The target is an N-acyltransferase (NAT) from Legionella. The site is a patch of beta strands and nearby loops, where exposed nonpolar side chains lie among polar and acidic ones.

Target sequence: MKLRLAEPKDSLAILHWRNDPHSRAMSRDQKHIDEVSHNLWFEKLLQNPKRLLLIGEMMDEAVGMVRFDQLINGTTWEVSIALAPQFRGQGLSKKLLEKSLNYFHSKYSEAVILAEIKQSNVPSRKLFESLGFQYVSTQGDILCFSYEEAYA

The starting binder is a helical miniprotein of 84 residues: MPPLTPEERERLEAILRRLIAEMVRADIERERAGEEGRRAFARRIARLYTRAQEVAYRLNSGDGVEYTNEAIYRMFLAVKRRYQ

The two are predicted to dock like this:
């Protein structure tokens, strides 16, 4: 699996991934996203230094994305992951997230990363725990986990 | 979840302001720290941030001003400006 920055050409694939019924059922925001709203959001995302969007590729085909959003300048970011629907159930999420965390820490070695996961999303909870994210708090039906680069 | 009374809301808003002030003080100390200290203060700020999100969640379940992640960050910046 290769990792790259998102580009304008990725817009429609990402819209498809965001609107997938399985992804919407597992997210905080379950609303369908129209193409016009998505295109405006995506253009702003690509230009925003407080956002980092990474695409995972296999054989020149995009398999998923990982997004990092800055919460507090210099210290605290939030992470989210989505696979393309056709690539689910193949064990790719862990590899994509692991590579994305390694890339992120190469740029922001002192930052703490938070993940917000619905309690009902057991696969996502296990995924993040498998990479060393630790439970911190609960807000309604949302679990918050944290991760930092291991000290050794 | 039951609605917040005005007194409960005021108390939670005071807690939120205190947490934000603690995050700002930790950030100022982080900027003066060496590499190991910067990581430790970053962890403290993140823990304070998750506590602030818990308080905001309770505030946002009632009527009144909504405390989004963006609002919390704007409050953080406003408080930090007072220390500089």

Its second helix lies across the site and makes most of the contacts, with help from helices 1 and 3. All structures and binding effects described here are predictions, and none has been measured. Every change is made in the binder, and each design is built from, and compared with, the best design so far.

## Design 1

What happens when the starting design receives R30->Y, G34->D and A46->H?

Predicted affinity decreases sharply, and the binder can no longer be placed reliably. A46 on helix 2 rests against target V112, where a histidine ring may not fit. R30 on helix 1 touches target T75, and G34 may give its loop useful flexibility, so any of the three could be responsible.

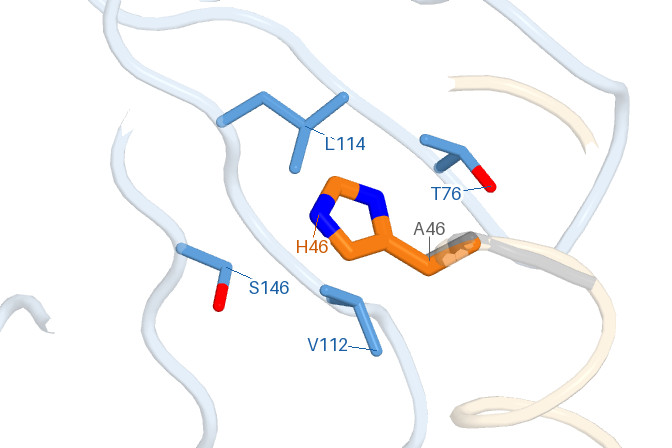
A46->H is overlaid on the earlier pose, with the old side chain gray, the new one orange and target T76, V112, L114 and S146 blue. Each close-up shows one of several predicted models, with close polar atoms joined by dashes; some don't hold up in repeat predictions, and the text doesn't count them.

## Design 2

How does helix 2 respond to E35->R, R38->P and A42->E?

The design is far inferior by the score, and it docks differently. R35 forms salt bridges with target E110 and E148, but the bridge from R38 to target E110 disappears. Position 42 moves from target T75 to T76 and L114. A charge beside that leucine is plausibly costly, and proline may distort the helix.

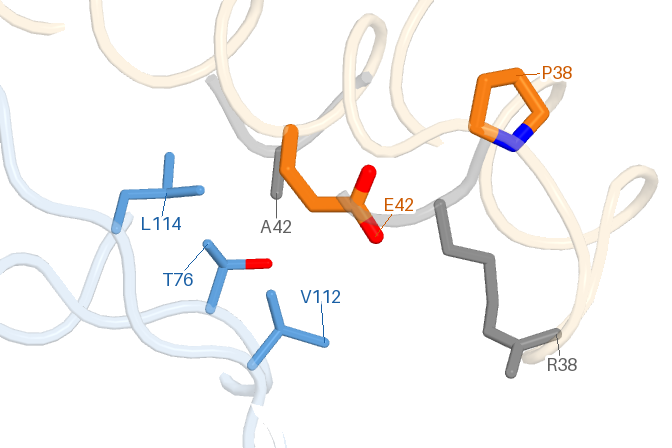
A42->E and R38->P appear with target T76, V112 and L114, the old binder superimposed on the new pose.

## Design 3

What do R38->T, I45->M and Q53->M do together?

They are predicted to diminish binding greatly, leaving no dependable binding mode. Threonine cannot reproduce the salt bridge from R38 to target E110, nor methionine the hydrogen bond from Q53 to target E116. Losing both polar links may be the cause, although the packing of I45 against target T75 is also at stake.

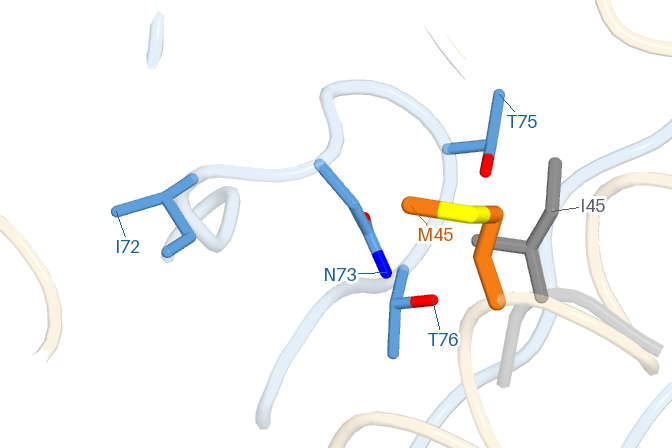
I45->M is shown with target I72, N73, T75 and T76.

## Design 4

Where do D27->N, I45->M and T50->V lead?

Predicted affinity decreases steeply, and the binder's placement becomes uncertain. In the starting design, D27 grazes target T75, I45 leans on it, and T50 lies against target L114 and V136. These contacts do not explain so large an effect from such mild changes, though I45->M is shared with design 3.

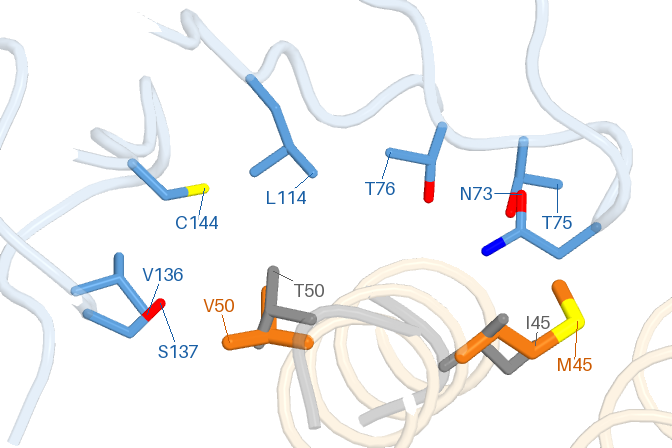
T50->V and I45->M are drawn with target T75, T76, L114 and V136.

## Design 5

What about R38->K, A42->Q and I45->W?

This set is expected to reduce affinity severely, and no convincing complex emerges. Lysine keeps the positive charge facing target E110, but offers fewer hydrogen bonds than arginine. A42 and I45 both sit against target T75, so enlarging them together may crowd that spot.

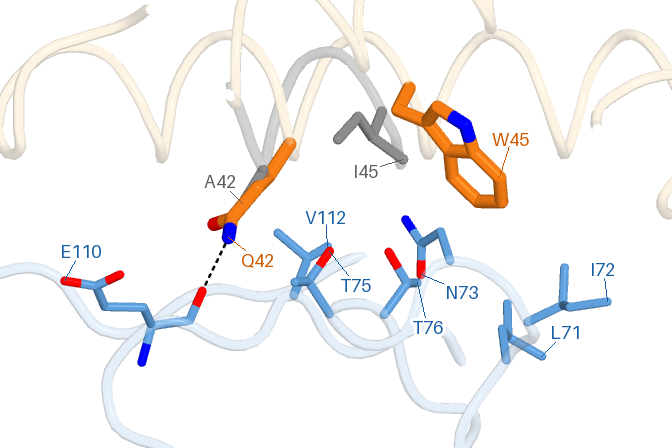
I45->W and A42->Q appear with target I72, T75, E110 and V112.

## Design 6

How does the binder fare with R38->L, A46->I and Y57->K?

It is far inferior by the score and has no well-defined position on the target. Leucine cannot pair with target E110 as R38 does, isoleucine adds bulk where A46 meets target V112, and lysine replaces a ring lying on target Q139 and G140. Helix 2 may therefore lose its fit at both ends and in the middle.

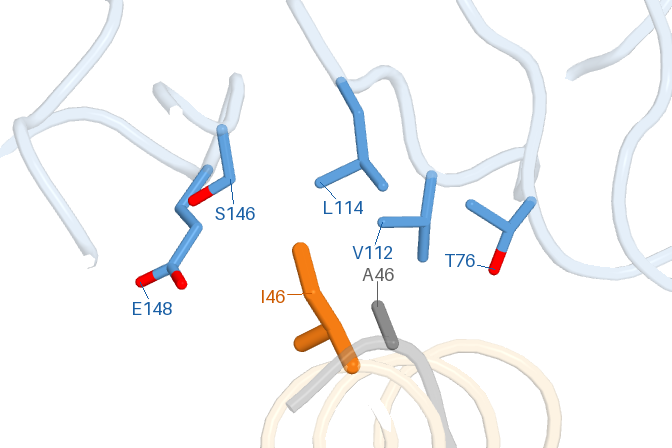
A46->I is shown with target T76, V112, L114 and E148.

## Design 7

What is the effect of E35->D, A42->V and Y57->F?

Predicted affinity stays about the same, so the starting design is kept. D35 gives up a faint contact with target E110, while V42 touches target A111 and V112 as well as T75. F57 still covers target Q139 and G140, suggesting that the tyrosine hydroxyl is dispensable. Binder E54 also gains a hydrogen bond to target S137.

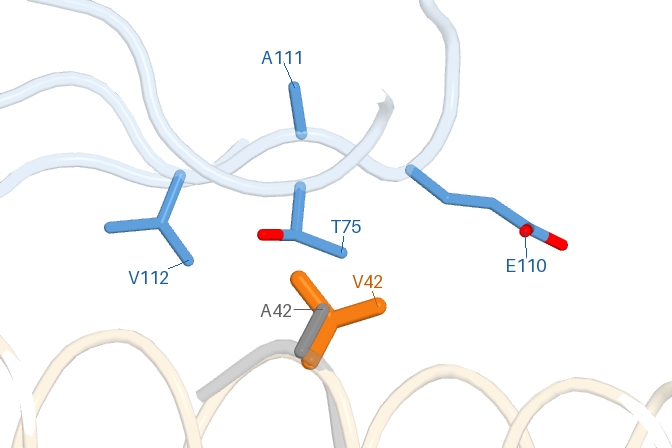
A42->V is drawn with target T75, E110, A111 and V112.

## Design 8

What comes of three phenylalanines, R39->F, Y49->F and Y73->F?

They are predicted to diminish binding drastically, and docking becomes unreliable. Phenylalanine cannot supply a side-chain hydrogen bond where R39 meets the backbone of target S109. Y49 lies on target L71, I72 and L114, and Y73 on target I72 and N73. Both positions keep their rings, which casts suspicion on R39->F, but the hydroxyls could matter too.

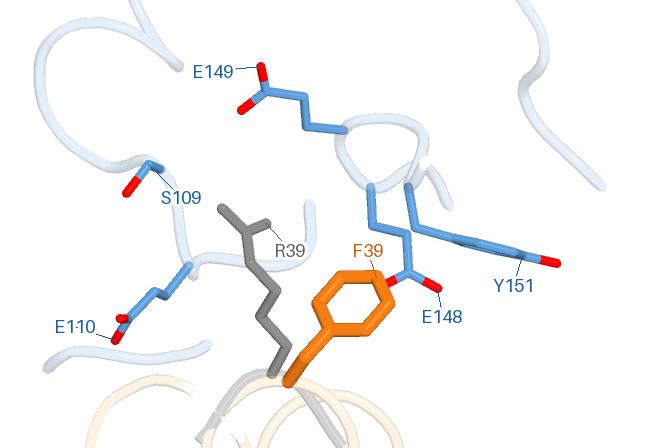
R39->F is overlaid on the earlier pose, with target S109, E110, E148 and E149.

## Design 9

How do A42->W, R43->N and A46->S affect the middle of helix 2?

Predicted affinity decreases greatly, with no trustworthy arrangement of the two proteins. Tryptophan probably needs more room than A42 has beside target T75. Asparagine lacks the charge that links R43 to target E148, and serine puts a polar group where A46 meets the nonpolar target V112.

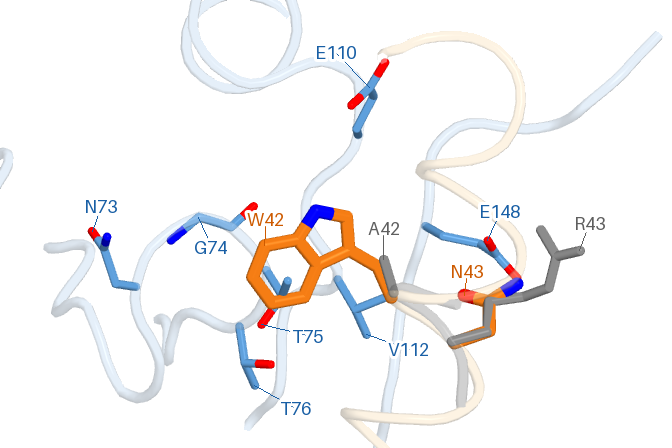
A42->W and R43->N are superimposed on the earlier pose, with target T75, E110, V112 and E148.

## Design 10

What if each helix takes one change, with D27->Y, Y49->S and F76->L?

The result is far inferior by the score, and where it would sit is unclear. Serine is too small to cover target L71, I72 and L114 as Y49 does, and leucine replaces the F76 ring on target I72. Lost nonpolar packing is a likely cause, though the added bulk of Y27 near target T75 may contribute.

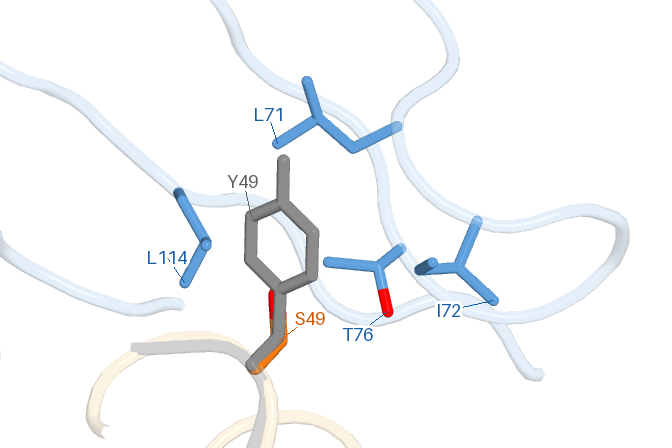
Y49->S is overlaid on the earlier pose, with target L71, I72, T76 and L114.

## Design 11

What do A42->S, Y57->F and N69->K do together?

They are predicted to boost binding, and all three are carried forward in the best design so far. On helix 3, K69 keeps the contact with target L71 and adds salt bridges to target E78 and E116, which plausibly outweigh the nearby positive charge of target R28. Position 42 trades packing on target T75 for a hydrogen bond to the backbone of target E110, while F57 stays on target Q139 and G140. The new polar links probably help, but their shares cannot be separated.

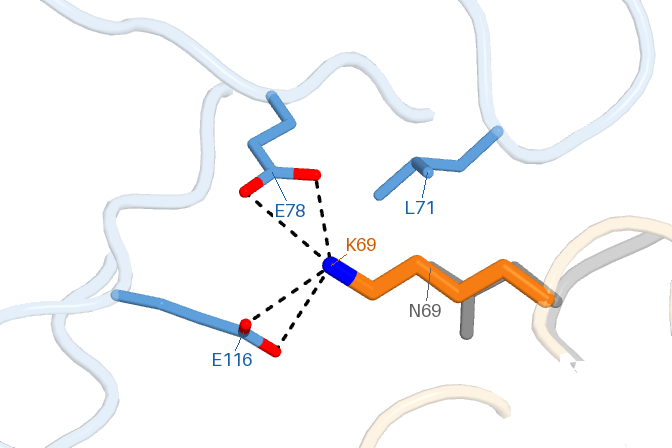
N69->K is shown with target L71, E78 and E116.

## Design 12

Where do T50->V, S61->Q and R74->E lead?

Predicted affinity increases, making this the best design so far, with all three changes kept. Valine has threonine's shape without its hydroxyl, which may better suit the same nonpolar neighbours, target L114 and V136. Binder E54 gains a hydrogen bond to target S137. Positions 61 and 74 make no lasting target contact before or after, though indirect effects are possible. The result also suggests that T50->V alone does not account for design 4.

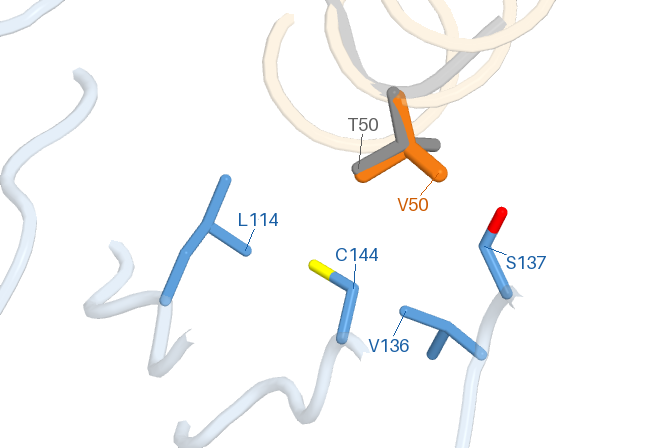
T50->V appears with target L114, V136, S137 and C144.

## Design 13

How does the binder fare with Y49->E, E54->D and K69->R?

These changes are expected to reduce affinity sharply, and no reliable complex is found. Glutamate puts a charge where Y49 covers target L71, I72 and L114, probably a poor match. The shorter D54 may not reach target S137, and R69, although still positive, may fit target E78 and E116 differently from lysine.

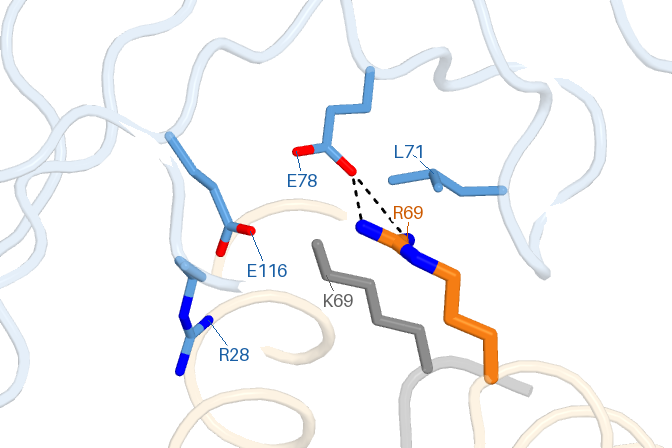
K69->R is drawn with target R28, L71, E78 and E116.

## Design 14

What happens with R38->F, R39->E and E54->L?

Predicted affinity decreases steeply, and the binder's position is unresolved. In the best design so far, R38 forms a salt bridge with target E110, and R39 now rests on target E110 and A152. Removing both positive charges and adding a negative one likely turns attraction into repulsion. Leucine also cannot keep the hydrogen bond from E54 to target S137.

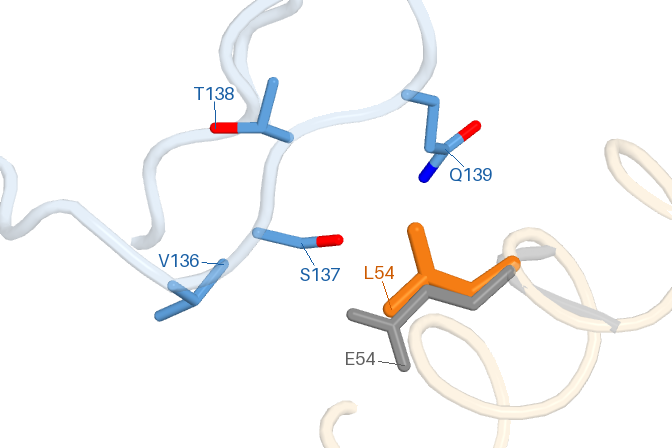
E54->L is superimposed on the earlier pose, with target V136, S137, T138 and Q139.

## Design 15

What about E54->T, K69->Y and Y73->E?

This design is far inferior by the score. Y69 hydrogen-bonds to target E116, but lysine's salt bridges to target E78 and E116 are gone. E73 pairs with target K50 instead of packing on target I72 and N73. T54 only brushes target S137 and Q139, and binder R39 leaves target E110. The new polar links apparently fail to repay these losses.

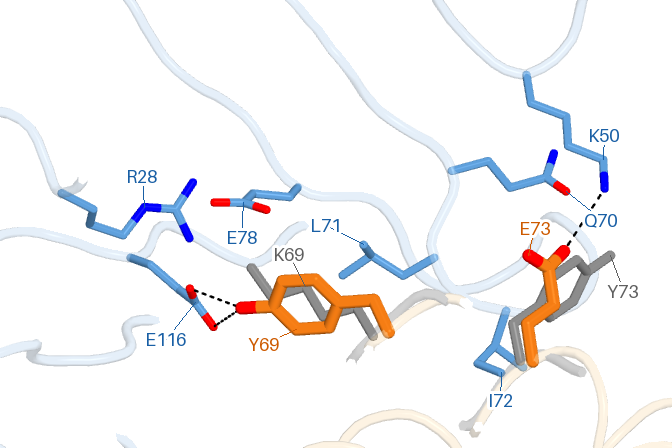
K69->Y and Y73->E appear with target K50, L71, I72, E78 and E116.

## Design 16

How does helix 2 respond to V50->L, Q53->I and E54->D?

The trio is predicted to diminish binding greatly. L50 still meets target L114 and V136, but I53 swaps the hydrogen bond to target E116 for contact with target Q139. D54 loses the bond to target S137 and merely skims target T138 and Q139. The missing hydrogen bonds seem to matter more than a new salt bridge between binder R30 and target E110.

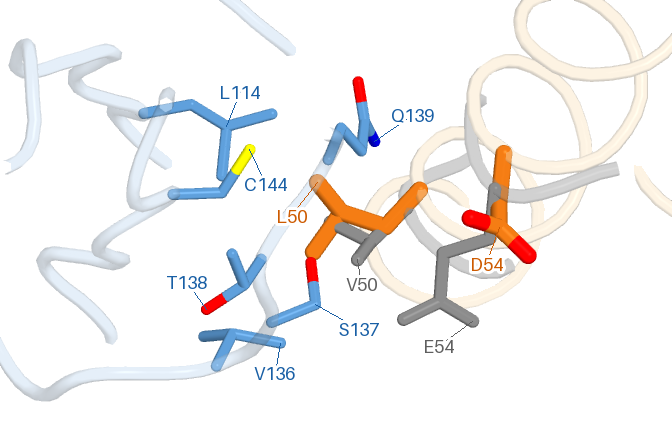
V50->L and E54->D are shown with target L114, V136, S137 and Q139.

## Design 17

What is the effect of Q53->M, E54->M and F76->Y?

Predicted affinity decreases. M53 hardly reaches target Q139, M54 lies against target S137 and Q139, and Y76 keeps a ring on target I72. The hydrogen bonds to target E116 and S137 are again lost, though packing by M54 may make the cost smaller than in design 16.

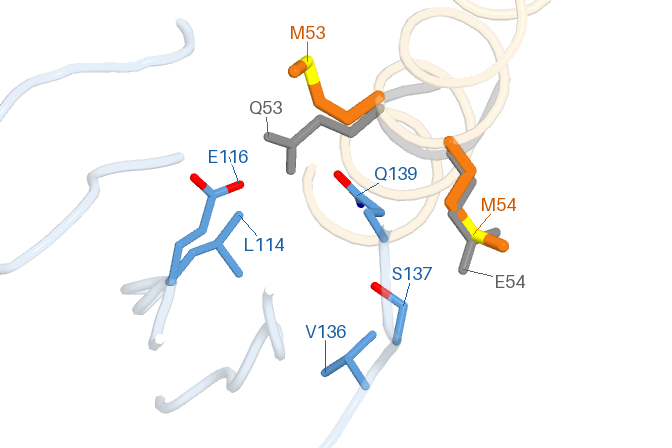
E54->M and Q53->M are drawn with target L114, E116, S137 and Q139.

## Design 18

What comes of D27->F, S42->Q and Y73->H?

They are expected to reduce affinity. F27 and Q42 both press on target T75, and Q42 retains the hydrogen bond to the backbone of target E110. H73 stays on target I72, adds target L71 and bonds to the backbone of target N73. However, binder R38 and R39 stop packing against target E110, perhaps because the larger side chains nearby shift helix 2.

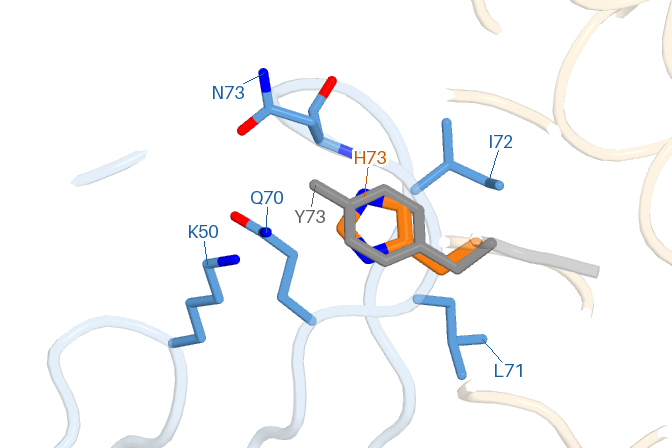
Y73->H appears with target K50, Q70, L71, I72 and N73.

## Design 19

What do R39->V, E54->R and Y73->P do together?

The design is inferior by the score. V39 still touches target E110, and R54 lies along target S137 and Q139 without glutamate's hydrogen bond. P73 makes only glancing contact with target L71 and I72, whereas tyrosine covers target I72 and N73. Proline may also bend helix 3.

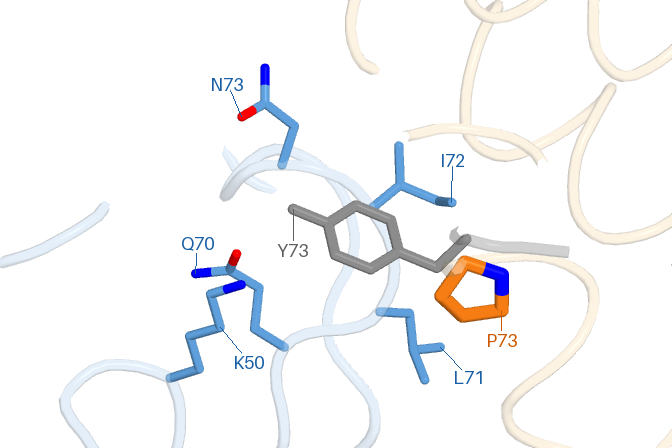
Y73->P is shown with target K50, Q70, L71, I72 and N73.

## The overall result

Which design comes out best?

Design 12 is the best, and it is far superior to the start by the score, with a confidently predicted interface. It carries A42->S, T50->V, Y57->F, S61->Q, N69->K and R74->E.

Its sequence is: MPPLTPEERERLEAILRRLIAEMVRADIERERAGEEGRRAFSRRIARLYVRAQEVAFRLNQGDGVEYTKEAIYEMFLAVKRRYQ

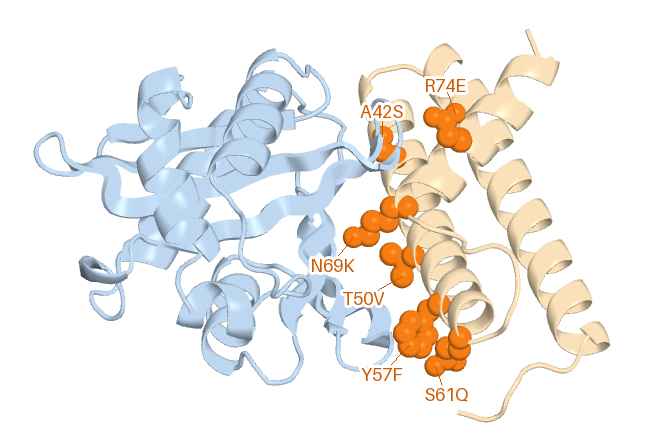
The final complex shows the target in pale blue and the binder in pale orange, with side chains that differ from the start as orange spheres.

What does this target want from a binder?

The predictions favor a nonpolar centre bordered by matched polar groups, though each preference is an inference from changes made in sets. In the centre, binder Y49, Y73 and F76 lay aromatic rings around target I72. V50 meets target L114 and V136, A46 fits against target V112, and I45 and R30 rest on target T75. Position 42 appears to need a compact side chain, and serine there can bond to the backbone of target E110.

Around that centre, the predictions favor positive charges facing the target's glutamates: R38 and R39 at target E110, R43 at target E148, and K69 at target E78 and E116. They also favor hydrogen bonds from Q53 to target E116 and from E54 to target S137, and a ring at position 57 over target Q139 and G140.

They weigh against bulk at binder positions 42 and 46, replacing R38, I45 or Y49, and putting proline in the helices. Nonpolar side chains at 53 or 54 also appear unfavorable, as does a shorter one at 54. A new salt bridge or hydrogen bond should always be weighed against the contacts it displaces.